User: The target is a MafI family immunity protein: MTRQDILTKIINNEKFSDSEYMVLADGFEDAFIGVTIKKPKRVIYDYWKCLDCIIKKEKIDFDDAIDFLEEFVEEDFGENTPIYIKKI
The starting design is an antibody Fv: VH: EVQLVESGGALVQPGRSLRLSCAASGFRLRFYDMHWVRQAPGKGLEWVSGIKGPQGDTGYADSVKGRFTISRDNAKNSLYLQVNSLRAEDTALYYCVKVSGRYPRLDGPRQERRYWGQGTLVTVSS VL: DIVMTQFPLSLPVTPGEPASISCRSSQSLLDSDGYTYLDWYLQKPGQSPQLLIYLVSYRASGVPDRFSGSGSGTDFTLKISRVEAEDVGVYYCMQSLTGWTFGQGTRLEIK

Co-folded model of the target and the binder:
């Protein structure tokens, strides 16, 4: 799945005003789940699939991938920051 | 707060060696691309070496290949540059640089930041 | 190695007037990810370099909108729409596609 595929899915299924935008996490396209219902709209990623994306792209082990993802998750991109969900 | 503090610069004779250090705080150094850039007095900027984030792949300018070695100690959160067989043309202020290219990209292009230390001066003189 | 060439090397400007700096690379800076890895830095007197523009045209945080970048492939331009006194310094283009390479620098001065 590409960044453009995700944008197309969002645009086709969501109504945006000119002042609305979303933050996407580059490299996590295969982990994309969807978007929140309530505003501000936030992209939702599968935590476990994000780890898989990191391992494949960065060629690091699982424990290092957890630490790497924690660095991303701690970054604040404002009210539109992506959400990372552990599916249990 | 991101801070980079370089040290280890000195006045040395040609052919000697030094180890330059960059102590990092406010971020985990191992996840970011880090670089050394030098500037000879009154001259322009010259890239010296870089080390990639988690993978640790290194690169060098042709002018320093075989003489300089970039490394990091993740436990000490520090970047190093071993400078061997120093020549007069290696005289420069050496900067440590952090690249923020590992952040998730905002809608549109990624948000980029670069952080520079104040530099450590290496003078190679007979 | 990629060679970066800047024009002009010296740029005297009257305050309030526009300025333009050109940068040329010896090969395309376009990567397979669709981005072009060309940055602009300003080094003010006595200071460390600061990032102005990244990926050709995107302003770094805190950079005034009077600074703009453009170009593609091998030819790039930094424009300052109205030069102010605090814009004095040396401007560098830099490629970050394979290692880093700085241009020679352009010294901007108020005349």
């Amino acid at each position: 799945m590409t960044r453009q595929d995700i944008l197309t899915k969002i645009i086709n299924n969501e109504k945006f005003s000119d002042s609305e935008y979303m933050v996407l996490a580059d490299g996590f396209e295969d982990a994309f789940i969807g978007v929140t219902i309530k505003k501000p709209k936030r992209v939702i990623y599968d935590y476990w699939k994000c780890l898989d994306c990191i391992i494949k792209k960065e060629k690091i082990d699982f424990d290092d991938a957890i630490d790497f993802l924690e660095e991303f998750v701690e970054e604040d991109f404002g009210e539109n920051t992506p959400i990372y969900i552990k599916k249990i | 707060e991101v801070q980079l503090v370089e040290s280890g610069g000195a006045l040395v004779q040609p052919g000697r060696s030094l180890r330059l250090s960059c102590a990092a705080s406010g971020f985990r150094l191992r996840f970011y691309d880090m670089h050394w850039v030098r500037q000879a007095p009154g001259k322009g900027l010259e890239w010296v070496s870089g080390i990639k984030g988690p993978q640790g792949d290194t690169g060098y300018a042709d002018s320093v290949k075989g003489r300089f070695t970039i490394s990091r100690d993740n436990a000490k959160n520090s970047l190093y540059l071993q400078v061997n067989s120093l020549r007069a043309e290696d005289t420069a202020l050496y900067y440590c640089v952090k690249v923020s290219g590992r952040y998730p990209r905002l809608d549109g292009p990624r948000q980029e930041r670069r952080y520079w230390g104040q530099g450590t001066l290496v003078t190679v003189s007979s | 190695d990629i060679v970066m060439t800047q024009f002009p090397l010296s740029l005297p400007v009257t305050p309030g007037e526009p300025a333009s700096i050109s940068c040329r690379s010896s090969q395309s800076l376009l990567d397979s990810d669709g981005y072009t890895y060309l940055d602009w830095y300003l080094q003010k007197p006595g200071q460390s370099p600061q990032l102005l523009i990244y990926l050709v045209s995107y302003r770094a945080s805190g950079v005034p909108d009077r600074f703009s970048g453009s170009g593609s492939g091998t030819d790039f331009t930094l424009k300052i729409s109205r030069v102010e006194a605090e814009d004095v310094g040396v401007y560098y283009c830099m490629q970050s596609l394979t290692g880093w390479t700085f241009g020679q620098g352009t010294r901007l001065e108020i005349k």
How does it sit?

Model: Every structure and outcome here is computed, and none has been tested experimentally. Numbering is sequential along each chain.

The heavy chain makes the contacts. Its CDR-H1 meets an acidic target helix: heavy R28 forms salt bridges with E70 and E71, and heavy R30 with D64 and D67. Heavy F31 packs against target D67, F68 and E71, and heavy Y32 hydrogen-bonds to E71. In CDR-H2, heavy P54 rests on target I60 and F68, while CDR-H3 reaches target R3, V23, A25, F72, E75 and F77.

User: What does heavy F31L + Q55E + L106G do?

Model: This mutant ranks lower than the start, our baseline, and has no reliable pose. It removes a ring from the target helix, puts an acid beside target E58 and deletes a side chain covering target V23 and F77. Any of these could hurt.

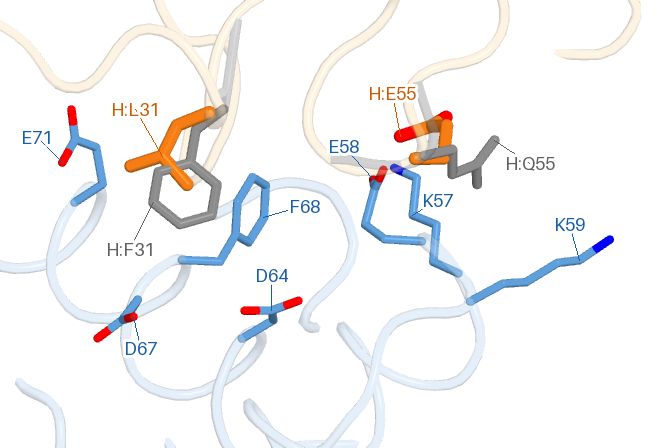
Heavy F31L and Q55E overlaid on the baseline pose near target E58 and F68, with old side chains gray, new ones orange and target residues blue. In every panel, a dashed line is a polar contact in that particular model; the text goes by what most predictions agree on, which may be fewer bonds.

User: And heavy F27L + Q55A + R105L?

Model: The predicted effect is negative, and the placement is uncertain. Heavy F27 and R105 only graze the target in the baseline, while alanine cannot make heavy Q55's hydrogen bond to the target E58 backbone.

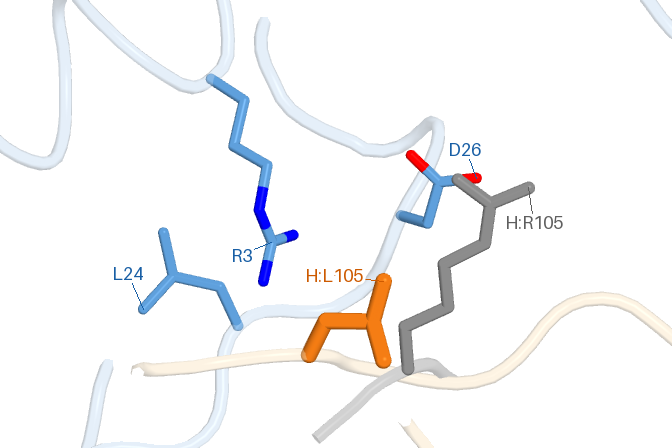
Heavy R105L with target R3, L24 and D26.

User: How about heavy F27T + F31L + L106I?

Model: It is expected to be a weaker binder, again without a dependable pose. Heavy 31 and 106 stay hydrophobic, so shape may matter there, though heavy F27T could also contribute.

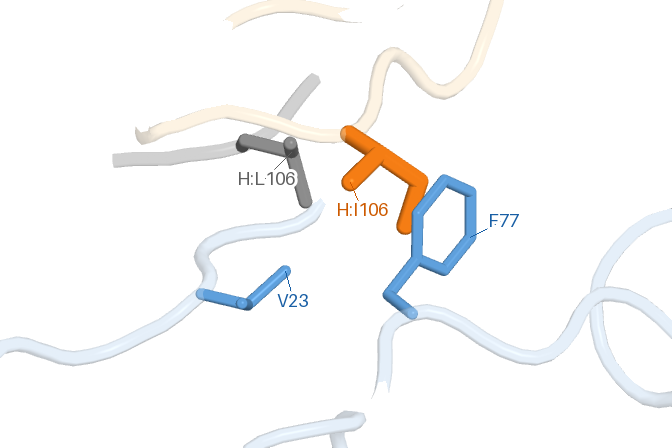
Heavy L106I overlaid on the baseline pose by target V23 and F77.

User: What about heavy Y32W + R105P?

Model: The ranking is about level. Heavy W32 still packs against target E71 but loses the hydrogen bond. The backbone of heavy P105 bonds to target R3, and heavy L106 gains target I10 and S19. These may offset the loss, and the baseline stays.

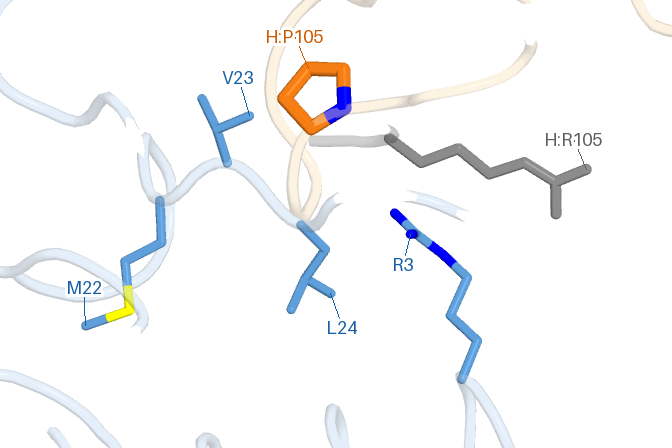
Heavy R105P by target R3 and V23, with the old binder overlaid on the new pose.

User: And heavy Y32K + L106W + G108Y?

Model: This is computed to be unfavorable, with no trustworthy pose. Large rings may crowd CDR-H3, where heavy G108's backbone bonds to target R3, and lysine removes the ring lying against target E71.

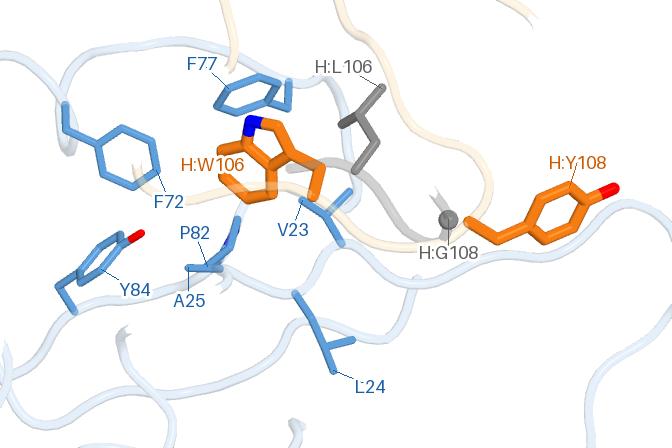
Heavy L106W and G108Y with target V23, F72 and F77.

User: What happens with heavy F27R + D107G?

Model: The predicted effect is roughly neutral, so the baseline stays. Both original residues only brush the target, but the mutant's pose is too uncertain to interpret.

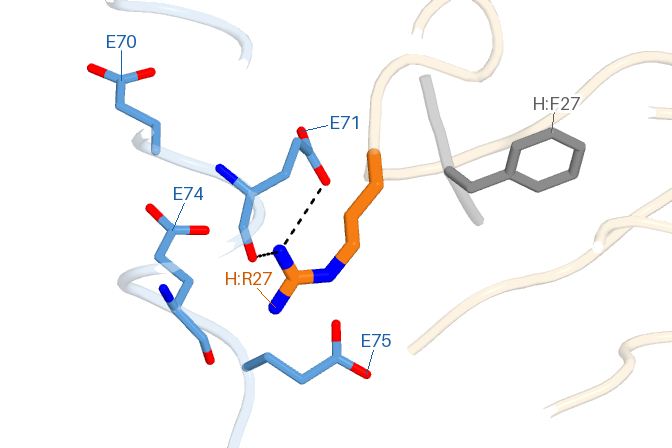
Heavy F27R with target E70, E71 and E74.

User: And heavy F31S + Y32F?

Model: The mutant ranks lower and has no settled pose. Serine gives up the ring against target F68, and phenylalanine lacks the hydroxyl for target E71. Either could loosen CDR-H1.

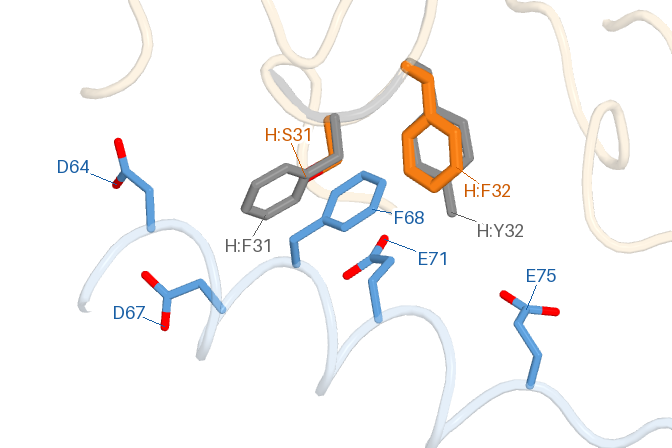
Heavy F31S and Y32F overlaid on the baseline pose by target F68 and E71.

User: How does heavy F27S + R105I + L106M fare?

Model: Weaker binding is expected. Methionine may fit target V23 and F77 less well than leucine, but without a credible pose the cause is unclear.

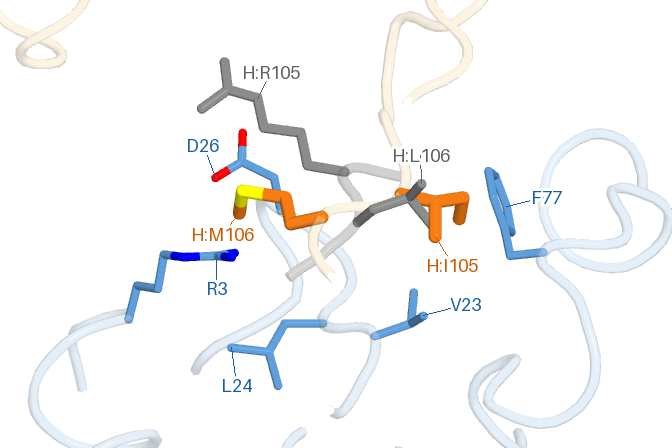
Heavy R105I and L106M overlaid on the baseline pose by target V23, D26 and F77.

User: What about heavy P54F + P104S + R113W?

Model: The modelled interface improves greatly, making this the baseline. The pose shifts. Heavy F54 adds target E58 to the contacts with I60 and F68, and heavy W113 reaches target F77.

Heavy S104 trades proline's packing on target A25 and F72 for a hydrogen bond to R3 and a backbone pairing with L24. Heavy R102 also pairs with the target D26 backbone. Unlike proline, serine has a backbone NH, which may help the loop lie along the target strand, though no change is isolated.

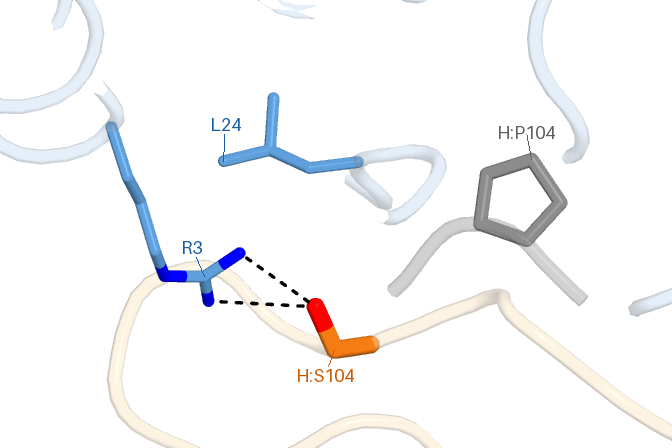
Heavy P104S by target R3 and L24, with the old binder overlaid on the new pose.

User: And heavy F31Q + Y32F + F54H?

Model: It ranks far lower, with no reliable pose. More polar residues replace both rings touching target F68, and heavy Y32's hydroxyl, now bonding to target E71 and E75, is removed. Poorer hydrophobic cover is a plausible cause.

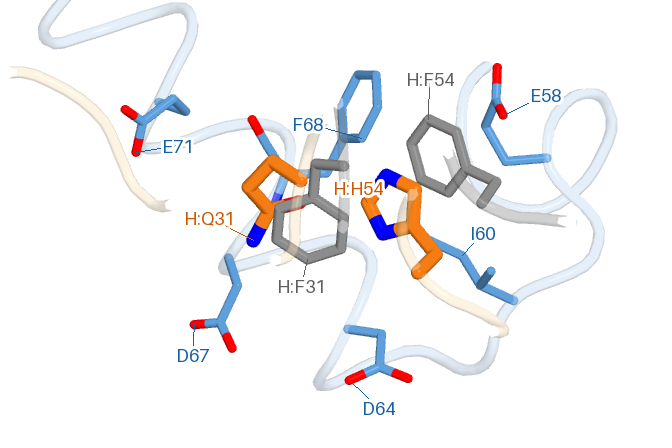
Heavy F31Q and F54H with target I60, F68 and E71.

User: What does heavy R102H + G108E do?

Model: The predicted effect is positive, and both changes carry forward. Heavy H102 keeps the pairing with target D26 and the packing on F72, and adds F68 and E75, suggesting that a compact ring fits here. Heavy E108 retains glycine's backbone bond to target R3, and heavy Y103 gains target E75 and Y84.

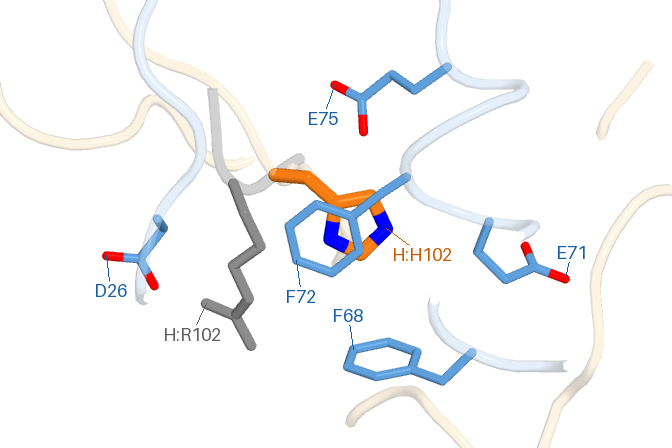
Heavy R102H with target D26, F68, F72 and E75.

User: And heavy F54T + R105F + L106D?

Model: The modelled interface deteriorates sharply. In the baseline, heavy L106 now nestles among target L7, I10, S19, M22 and L24. Aspartate leaves that largely hydrophobic site for target Y21, while heavy F105 moves onto target L7, I11 and F16 and loses the bond to R3. Heavy T54 hydrogen-bonds to target E58 but loses F68. The new contacts apparently fail to compensate.

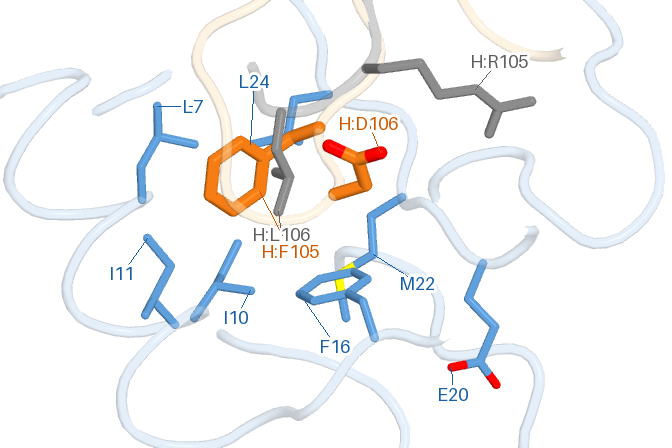
Heavy R105F and L106D with target L7, I10, F16 and M22.

User: How about heavy H102K + E108I + W113F?

Model: A much weaker binder is expected. Heavy K102 keeps the backbone pairing but loses target E75 and nears target K57, which may repel it. Heavy I108 loses the bond to target R3, heavy F113 makes no lasting contact, and heavy R110 loses its salt bridge with target D26.

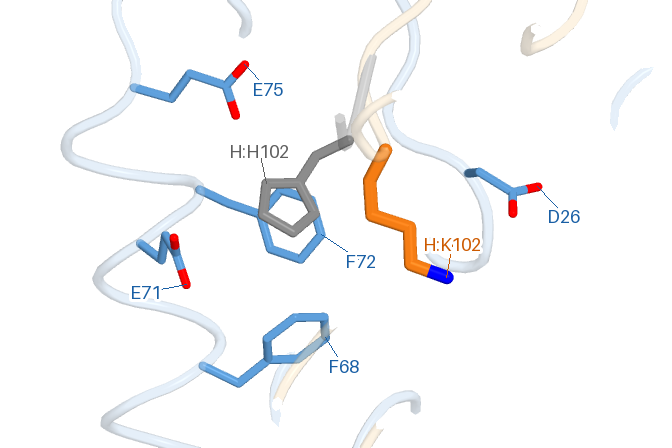
Heavy H102K with target D26, F72 and E75.

User: And heavy F54M + W113N?

Model: This is computed to be favorable and becomes the baseline. Heavy M54 holds target E58 and F68 but releases I60. Heavy W113 by now only skims target E75, and asparagine has no stable contact. The contacts do not explain the gain.

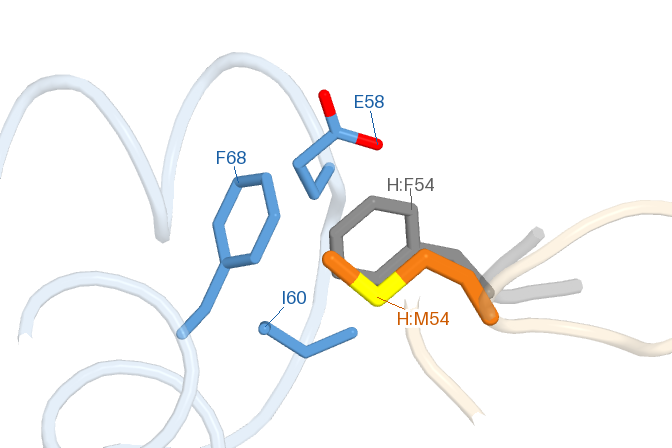
Heavy F54M with target E58, I60 and F68.

User: What about heavy R30N + H102L + S104A?

Model: The predicted effect is strongly negative. Heavy N30 loses the salt bridges to target D64 and D67, and heavy R28's go too. Heavy L102 loses target E75, and heavy A104 cannot offer serine's bond to target R3. Both backbone pairings survive, suggesting that they are not enough alone.

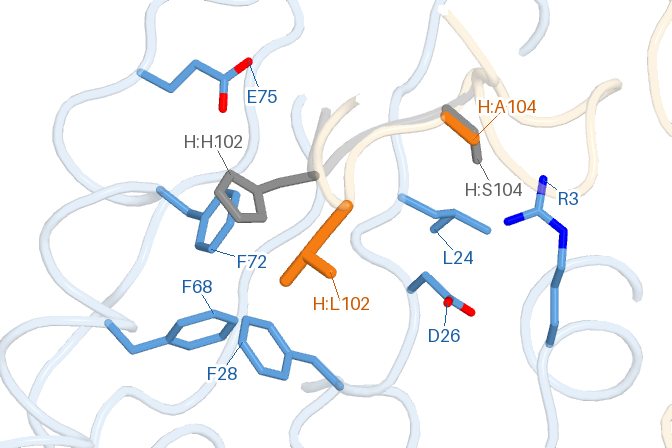
Heavy H102L and S104A with target R3, L24, D26 and F72.

User: And heavy F31Q + Y32Q + S104N?

Model: It ranks much lower, and its placement is unresolved. Flexible amides replace both rings against the target helix, and asparagine may be too large for serine's place by target R3.

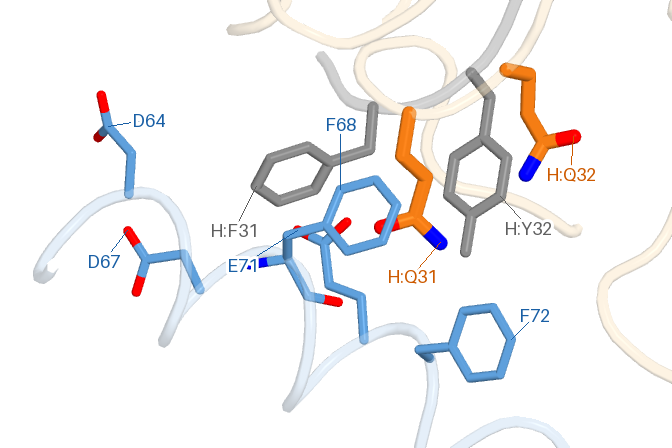
Heavy F31Q and Y32Q with target D67, F68 and E71.

User: What does heavy F27H + R30K + M54F do?

Model: The modelled interface improves, and the changes are kept. Heavy F54 regains target I60, which may help. Heavy K30 keeps the salt bridge with target D64 but not D67, and heavy H27 makes no persistent contact. Since methionine also features in a favorable mutant, neither residue at heavy 54 is clearly superior.

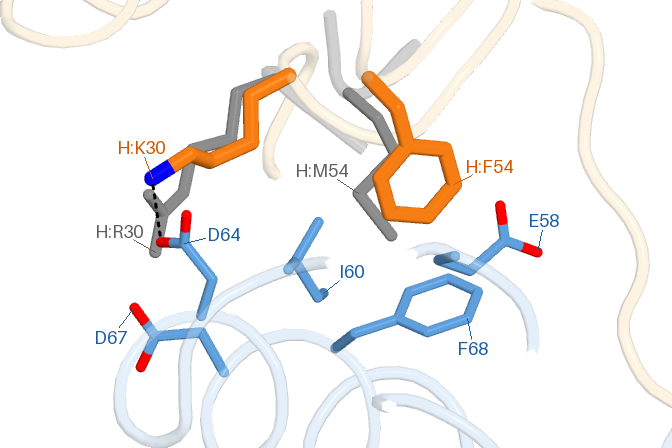
Heavy M54F and R30K with target I60, D64 and F68.

User: Which design is best overall, and what does this target want?

Model: That last mutant ranks highest, far above the start, with a confidently predicted interface. It carries heavy F27H + R30K + P54F + R102H + P104S + G108E + R113N: VH: EVQLVESGGALVQPGRSLRLSCAASGHRLKFYDMHWVRQAPGKGLEWVSGIKGFQGDTGYADSVKGRFTISRDNAKNSLYLQVNSLRAEDTALYYCVKVSGHYSRLDEPRQENRYWGQGTLVTVSS VL: DIVMTQFPLSLPVTPGEPASISCRSSQSLLDSDGYTYLDWYLQKPGQSPQLLIYLVSYRASGVPDRFSGSGSGTDFTLKISRVEAEDVGVYYCMQSLTGWTFGQGTRLEIK

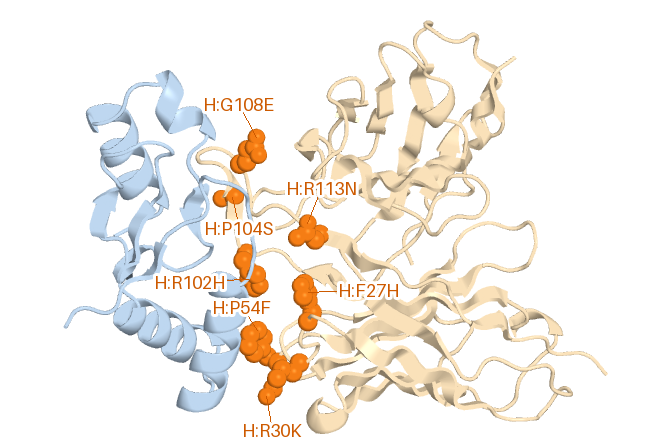
The final complex, with the target pale blue, the binder pale orange and changed side chains as orange spheres.

Model: Changes always come in groups here, so individual preferences are inferences. Along the acidic target helix, the predictions favor positive side chains at heavy 28 and 30, phenylalanine at heavy 31 and an aromatic at heavy 32 against target E71. Heavy 54 suits phenylalanine or methionine over target F68.

In CDR-H3, they favor backbone pairing with target L24 and D26, with histidine at heavy 102 and a small hydroxyl-bearing serine at heavy 104 for target R3. Heavy Y103 spreads across target V23, F72, F77 and Y84, heavy L106 covers the patch around target L7 and I10, and heavy R110 forms a salt bridge with target D26.

They disfavor polar residues at heavy 31 and 54, losing the charge at heavy 30, lysine or leucine at heavy 102, and replacing heavy L106, especially with an acid.